This site posed a mixed chemical problem: a helix bearing both arginines and aromatic residues lay beside acidic and nonpolar residues of neighbouring strands and loops, so a binder had to accommodate charge and hydrophobic surface together. The target was UPF0235 protein A3I40_04020 from the Parcubacteria group, possibly one domain of it, and the binder was an antibody Fv. All structures and outcomes here were computed, and none came from an assay.

Target sequence: MKISVKVRTGAREEGVEEIDDNSFLVRVKAEPIDDKANKALLRVLARYFQVTPSVIKIIHGRSSKHKLIDVPLDNGQL

Starting Fv: VH: QVQLVESGGGLIQPGGSLRLSCAVSGFTFRKGNMTWVRQAPGKGLEWVSVISQFGVIKYADSVVGRFTISRDNSKNTLYLQMNSLRAEDTAVYYCASNVPHFLVGKGLEYWGQGTLVTVSS VL: DIQMTQSPSTLSASVGDRVTITCRASQSVEDELAWYQQKPGKAPKLLIYDASKLESGVPSRFSGSGSGTEFTLTISSLQPDDFATYYCQQDDVSRPNTFGQGTKVDIK

Here is the predicted structure of the unmutated complex.
Amino acid sequence: MKISVKVRTGAREEGVEEIDDNSFLVRVKAEPIDDKANKALLRVLARYFQVTPSVIKIIHGRSSKHKLIDVPLDNGQL
Amino acid sequence: QVQLVESGGGLIQPGGSLRLSCAVSGFTFRKGNMTWVRQAPGKGLEWVSVISQFGVIKYADSVVGRFTISRDNSKNTLYLQMNSLRAEDTAVYYCASNVPHFLVGKGLEYWGQGTLVTVSS
Amino acid sequence: DIQMTQSPSTLSASVGDRVTITCRASQSVEDELAWYQQKPGKAPKLLIYDASKLESGVPSRFSGSGSGTEFTLTISSLQPDDFATYYCQQDDVSRPNTFGQGTKVDIK
Repeated sequence: MKISVKVRTGAREEGVEEIDDNSFLVRVKAEPIDDKANKALLRVLARYFQVTPSVIKIIHGRSSKHKLIDVPLDNGQL
Repeated sequence: QVQLVESGGGLIQPGGSLRLSCAVSGFTFRKGNMTWVRQAPGKGLEWVSVISQFGVIKYADSVVGRFTISRDNSKNTLYLQMNSLRAEDTAVYYCASNVPHFLVGKGLEYWGQGTLVTVSS
Repeated sequence: DIQMTQSPSTLSASVGDRVTITCRASQSVEDELAWYQQKPGKAPKLLIYDASKLESGVPSRFSGSGSGTEFTLTISSLQPDDFATYYCQQDDVSRPNTFGQGTKVDIK
């Protein structure tokens, strides 16, 4: 599953809002310093999608607030 | 008001099968992560299985291969198909949910009142 | 799987007492831990999520703390409504979400 994500850093609370099908706004507490915001993003997405953080991949926009992310949801059913 | 109502419990012999249902109202069911939790008489809580809004499924080791969790979003209903039942499966089975909202990781906010499954000769 | 061990298994306390319940995880769960209250014949009720965040409608005398492998639920001044059994649960997305064995809080 490929999703579009807009990231907001430095938030008071972490969360996920669905904007549209496969399009999400994600708030993280981490500041956009080094890879800390991306690490926080993957953890928040993992909890939201109920998958292991290590399977989530940032395909495009690693340095951008607008990212394309692959979230594998395959448990043998499509 | 959120409401979760379990049904389908009863008395069954070892080796038998039973299907539990959980009817859900008061939130958008297709967006809920749905969980089964059981409690043997006089014992603690045991997590059994979860099915996420995206169809990600996990099972406890004690039930994997014997139990199947599923959901029907058109009927707002969660299911637990229990096969090869054993005496140790005797418990009250709770349906529980966390609905997706802005905050992630909210635990199990909503619970049904449970349905009793007794596995006995 | 991660084992969750609560202590004590049972405690006796009086109204007004400060009550402390401990939960230990066999592996780190960071802050992914919830606490529940259960009264006889009733479904469990969520109290605390993410180790320390209070669920809406839960009295402020309940608080949670800890991270990693050691967690504490505290009731600052025990009330008659608080005599119940308490469970911790690890909420790690990578593993089954196991419960502790429970702690029963009885009237002294």

Heavy- and light-chain residues carry the prefixes H: and L:, and target residues have none. Numbering is sequential along each chain. Each mutant was made from, and compared with, the best design so far, called the working design.

## Mutant 1

H:Leu103→Phe and H:Val104→Thr were combined in CDR-H3. The leucine had rested against Glu13, and the valine against Val44, Arg47 and Tyr48. The mutant was predicted to perform far worse than the working design. No reliable complex emerged. Added bulk or a hydroxyl in a largely nonpolar contact could have been responsible.

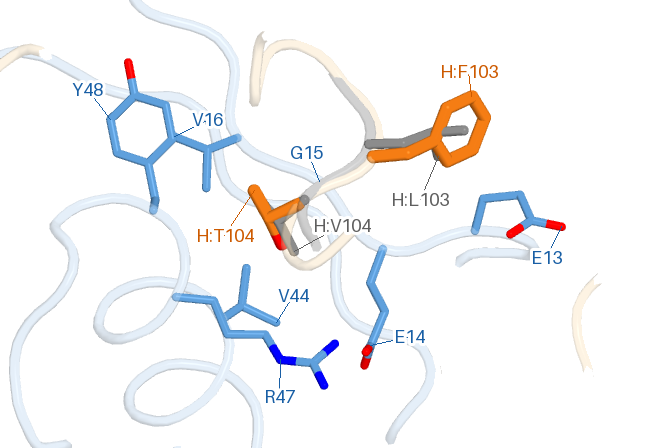
H:Leu103→Phe and H:Val104→Thr near Glu13, Val44, Arg47 and Tyr48, with old side chains gray, new ones orange and target residues blue. Dashes in these pictures mark polar contacts in a single prediction; the discussion ignores those that don't recur across predictions.

## Mutant 2

H:Leu103→Val shortened the side chain touching Glu13. It improved predicted binding and was carried forward. The valine only grazed Glu14 and Gly15, while H:Pro100 gained packing on Tyr48, suggesting that a smaller residue let the loop settle better.

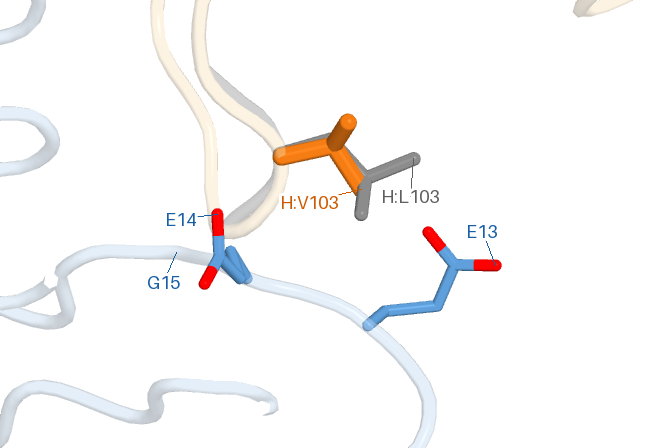
H:Leu103→Val with Glu13, Glu14 and Gly15.

## Mutant 3

H:Lys58→His altered a marginal contact with Gln50, and H:Gly105→Glu a residue whose backbone hydrogen-bonded to Arg47. The pair was expected to bind far less tightly. Its placement on the target was uncertain. The glycine site may have lacked room for a side chain, but neither replacement was tested alone.

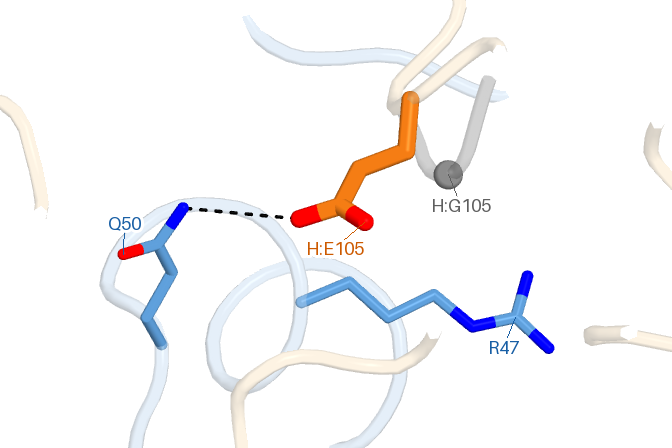
H:Gly105→Glu with Arg47 and Gln50.

## Mutant 4

H:Asn33→Gln lengthened a residue grazing Gln50, and L:Asp50→Gly removed a salt-bridge partner of Arg47. Modelled binding dropped steeply. No dependable pose was obtained, and the effects of added length and lost charge could not be separated.

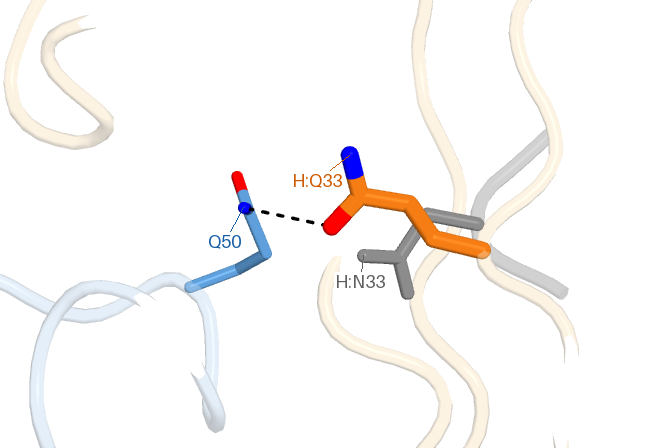
H:Asn33→Gln with Gln50.

## Mutant 5

H:Phe102→Val removed a ring lying against Gly15, Val16, Glu17 and Arg27, at a residue that also shared a backbone hydrogen bond with Val16. The mutant performed on par with the working design in the prediction and was not retained. The valine kept only a backbone hydrogen bond to Arg27, so the ring's packing appeared dispensable.

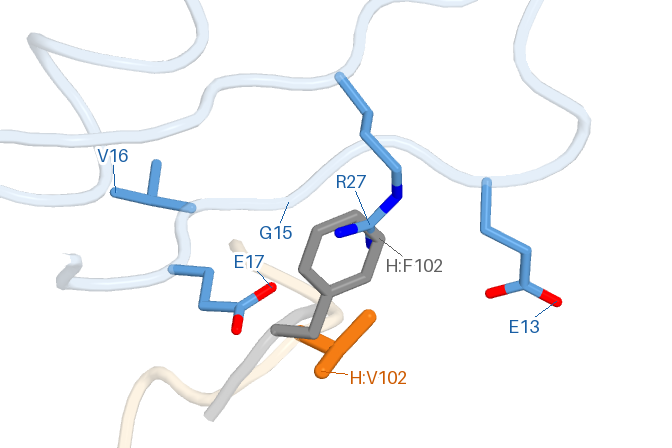
H:Phe102→Val with Gly15, Val16, Glu17 and Arg27.

## Mutant 6

H:Ile57→Thr was paired with H:Pro100→Gly. The isoleucine had brushed Asn75 and Gln77, and the proline had packed against Tyr48. Together they worsened computed binding. The threonine still brushed Asn75, whereas the glycine made no stable contact. Lost proline packing and rigidity was a plausible cause, though not an isolated one.

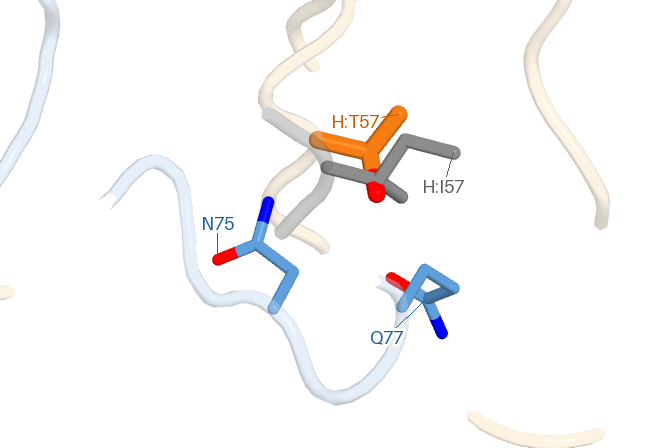
H:Ile57→Thr with Asn75 and Gln77.

## Mutant 7

H:Tyr59→Phe removed the hydroxyl from a residue just reaching Gln77. The mutant was expected to bind about as tightly as the working design and was set aside. The faint contact disappeared and had presumably contributed little.

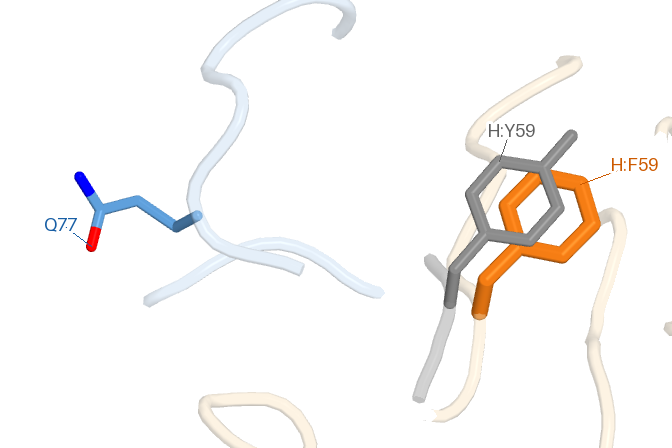
H:Tyr59→Phe with Gln77.

## Mutant 8

L:Asp50→Pro replaced a CDR-L2 carboxylate paired with Arg47. Predicted binding fell sharply. The proline had no lasting target contact. H:Val104 gained Val16, and L:Lys53 no longer sat near the like-charged Lys29, but neither change compensated. The lost salt bridge, shared with Mutant 4, probably mattered, although proline may also have strained the loop.

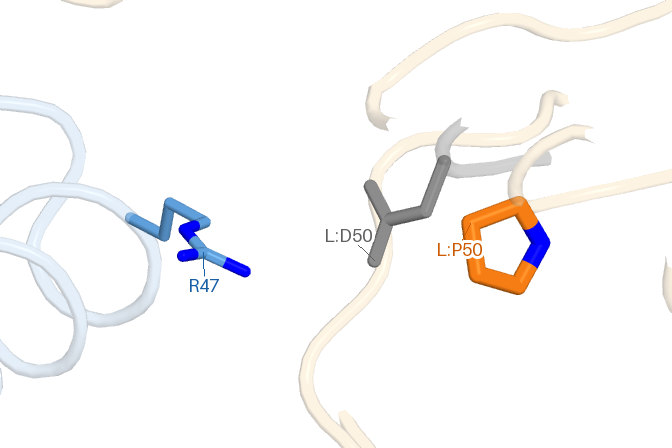
L:Asp50→Pro with Arg47.

## Mutant 9

L:Asn97→Tyr enlarged a CDR-L3 residue that had no stable target contact. The mutant outperformed the working design in the model and replaced it. The tyrosine hydrogen-bonded to Gln50, and the H:Phe102 backbone gained a hydrogen bond to Arg27. The longer side chain apparently reached a polar partner that asparagine could not.

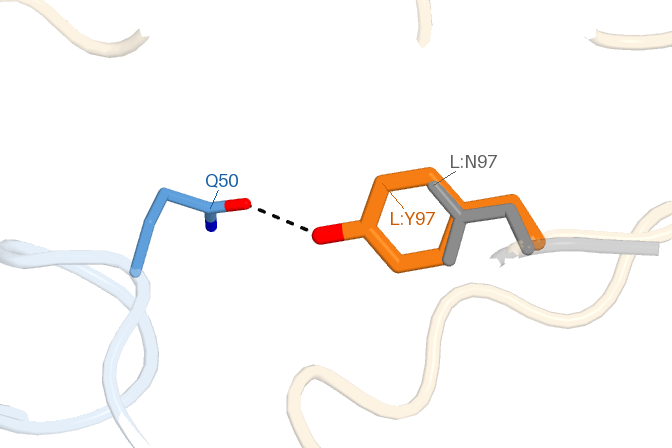
L:Asn97→Tyr with Gln50.

## Mutant 10

L:Ser94→Thr added a methyl group to a residue lightly touching Thr52 and Pro53. It worsened predicted binding. Those contacts persisted, but L:Glu32 lost a salt bridge to Arg47, possibly because the branched residue shifted the light chain.

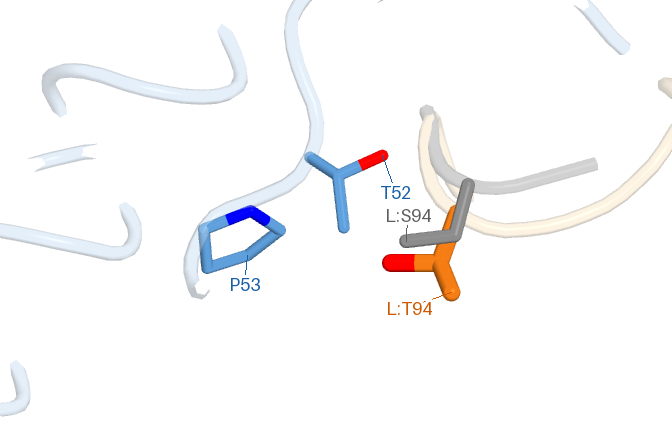
L:Ser94→Thr with Thr52 and Pro53.

## Mutant 11

H:Phe54→Gly deleted the ring packed against Tyr48, Phe49 and Leu73, while L:Asp91→Phe replaced a salt-bridge partner of Arg47. The mutant was expected to bind much less tightly. No credible complex was modelled. Either lost hydrophobic packing or a bulky ring beside the arginine could have explained this.

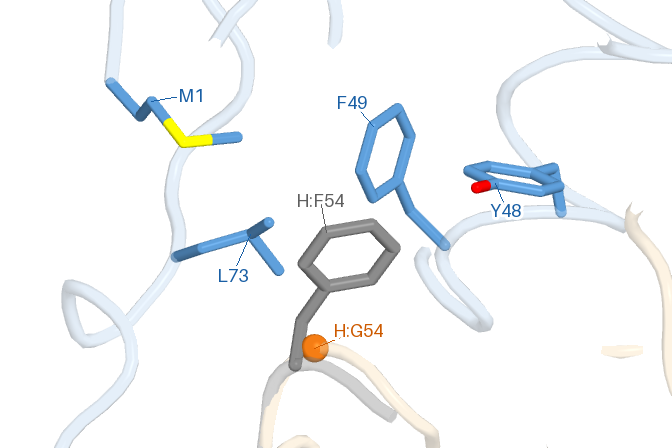
H:Phe54→Gly with Met1, Tyr48, Phe49 and Leu73.

## Mutant 12

L:Val93→Leu extended a side chain seated on Ala46 and Arg47. Computed binding declined steeply. The leucine kept both contacts and added Gln50, but H:Val104 exchanged Tyr48 for Gly15, and H:Phe102 lost its bond to Arg27. The extra bulk probably displaced the Fv along the helix.

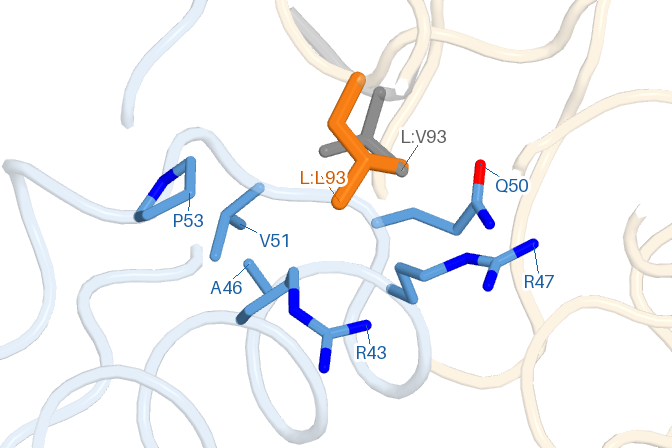
L:Val93→Leu with Ala46, Arg47 and Gln50.

## Mutant 13

H:Gly55→Asn added a side chain where CDR-H2 skimmed Asn75. Predicted performance matched the working design, which was kept. The contact remained marginal, consistent with a tolerant peripheral position.

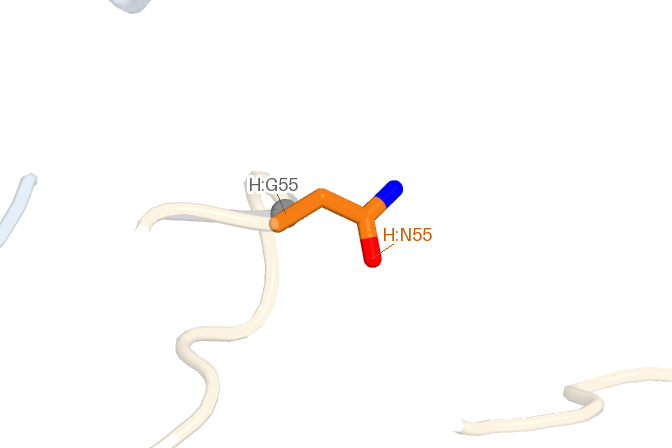
H:Gly55→Asn, with no target residue near enough to be drawn.

## Mutant 14

H:Phe54→Tyr modified the ring on Tyr48, Phe49 and Leu73, and H:Asn98→Trp enlarged a residue without stable target contact. The pair improved modelled binding, and both were carried forward. The tyrosine preserved the packing and added Met1, while the tryptophan lay against Gln50. H:Val104 also gained Val16, and L:Val93 gained Gln50. Broader packing likely helped, but neither replacement could be credited individually.

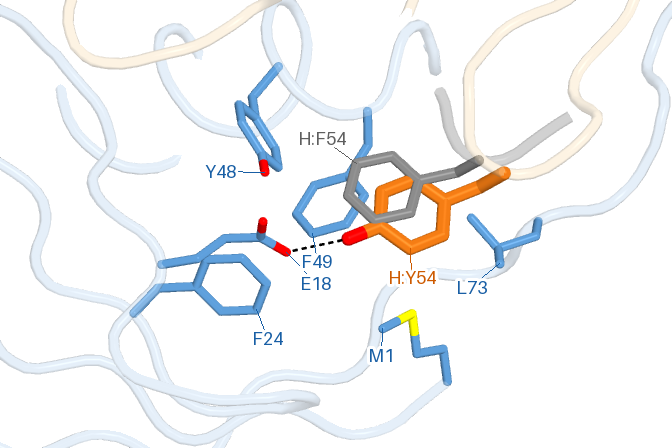
H:Phe54→Tyr with Met1, Tyr48, Phe49 and Leu73.

## Mutant 15

H:Asn33→Leu made nonpolar a CDR-H1 residue that grazed Tyr48 and Gln50. The mutant was expected to bind far more weakly. The leucine and H:Val56 both packed on Gln50, but the H:Lys31–Glu18 salt bridge and the H:Gln53–Tyr48 hydrogen bond were lost. Closer contact here seemed to disturb neighbouring polar pairs.

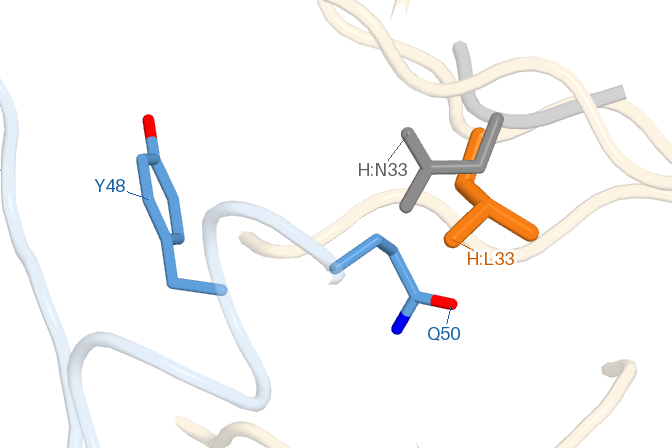
H:Asn33→Leu with Tyr48 and Gln50.

## Mutant 16

L:Asp91→Asn neutralized a salt-bridge partner of Arg47 while preserving its shape. Predicted binding held steady, and the replacement was not adopted. The asparagine only brushed Arg47, but the H:Gly105 backbone gained a hydrogen bond to it. That bond and the remaining carboxylates may have compensated.

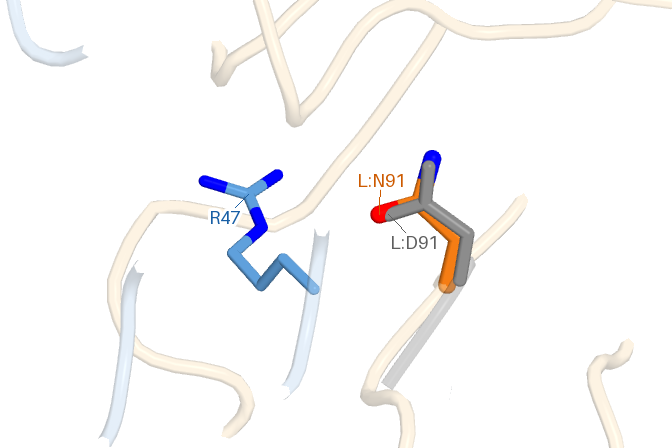
L:Asp91→Asn with Arg47.

## Mutant 17

H:Asn33→Lys put a long cation in place of the amide near Tyr48 and Gln50. The mutant performed far worse in the prediction. The lysine hydrogen-bonded to Gln50 and the Arg47 backbone, and H:Val50 and H:Val56 gained packing on Gln50. However, H:Trp98 lost Gln50, the H:Lys31–Glu18 bridge broke, and H:Gln53 shifted its bond to the Tyr48 backbone. Together with the glutamine and leucine mutants, this suggested that the position suited a compact polar residue.

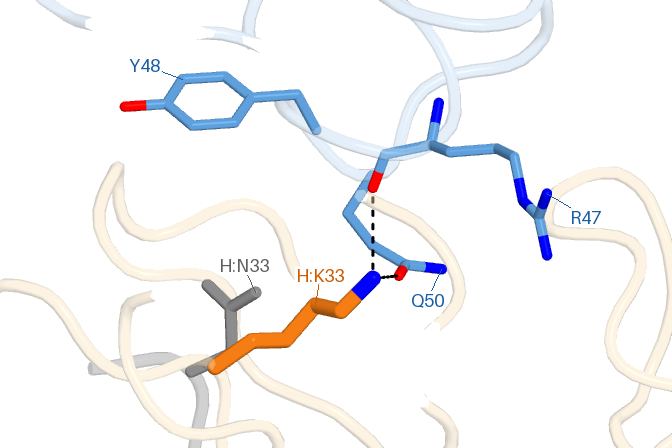
H:Asn33→Lys with Arg47, Tyr48 and Gln50.

## The final design and the site's preferences

Mutant 14 was the best design overall, carrying H:Phe54→Tyr, H:Asn98→Trp, H:Leu103→Val and L:Asn97→Tyr. It was predicted to bind far better than the starting Fv, with a confidently modelled interface.

Final Fv: VH: QVQLVESGGGLIQPGGSLRLSCAVSGFTFRKGNMTWVRQAPGKGLEWVSVISQYGVIKYADSVVGRFTISRDNSKNTLYLQMNSLRAEDTAVYYCASWVPHFVVGKGLEYWGQGTLVTVSS VL: DIQMTQSPSTLSASVGDRVTITCRASQSVEDELAWYQQKPGKAPKLLIYDASKLESGVPSRFSGSGSGTEFTLTISSLQPDDFATYYCQQDDVSRPYTFGQGTKVDIK

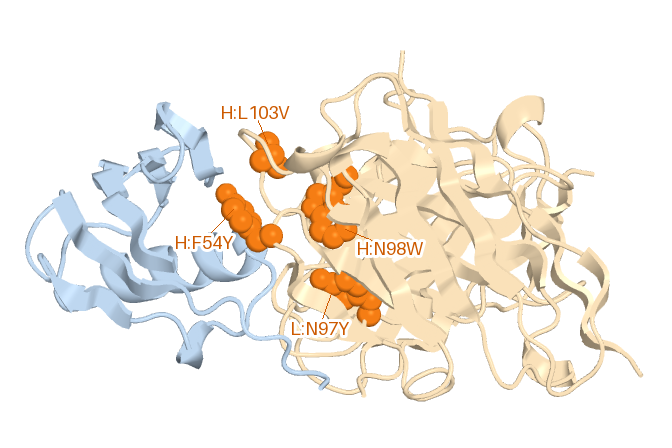
The final complex, with the target pale blue, the binder pale orange and side chains differing from the start as orange spheres.

The predictions favored an acidic light-chain surface facing the helix arginines: L:Glu30, L:Asp31 and L:Glu32 at Arg43, and L:Glu32, L:Asp50 and L:Asp91 at Arg47. L:Asp50 appeared important, whereas position L:91 tolerated a neutral amide.

The favored design covered Tyr48 and its nonpolar neighbours with an aromatic ring at H:54, supported by H:Pro100 and H:Val104. It engaged Gln50 through a hydrogen bond from L:Tyr97 and packing from H:Trp98, and retained the H:Lys31–Glu18 and H:Gln53–Tyr48 pairs.

Compact residues were preferred at H:103, H:33, L:93 and L:94, while H:55, H:59 and H:102 tolerated the replacements tried. The predictions argued against removing the L:Asp50 carboxylate and against enlarging residues already close to the helix, where new local contacts came at the expense of established ones elsewhere.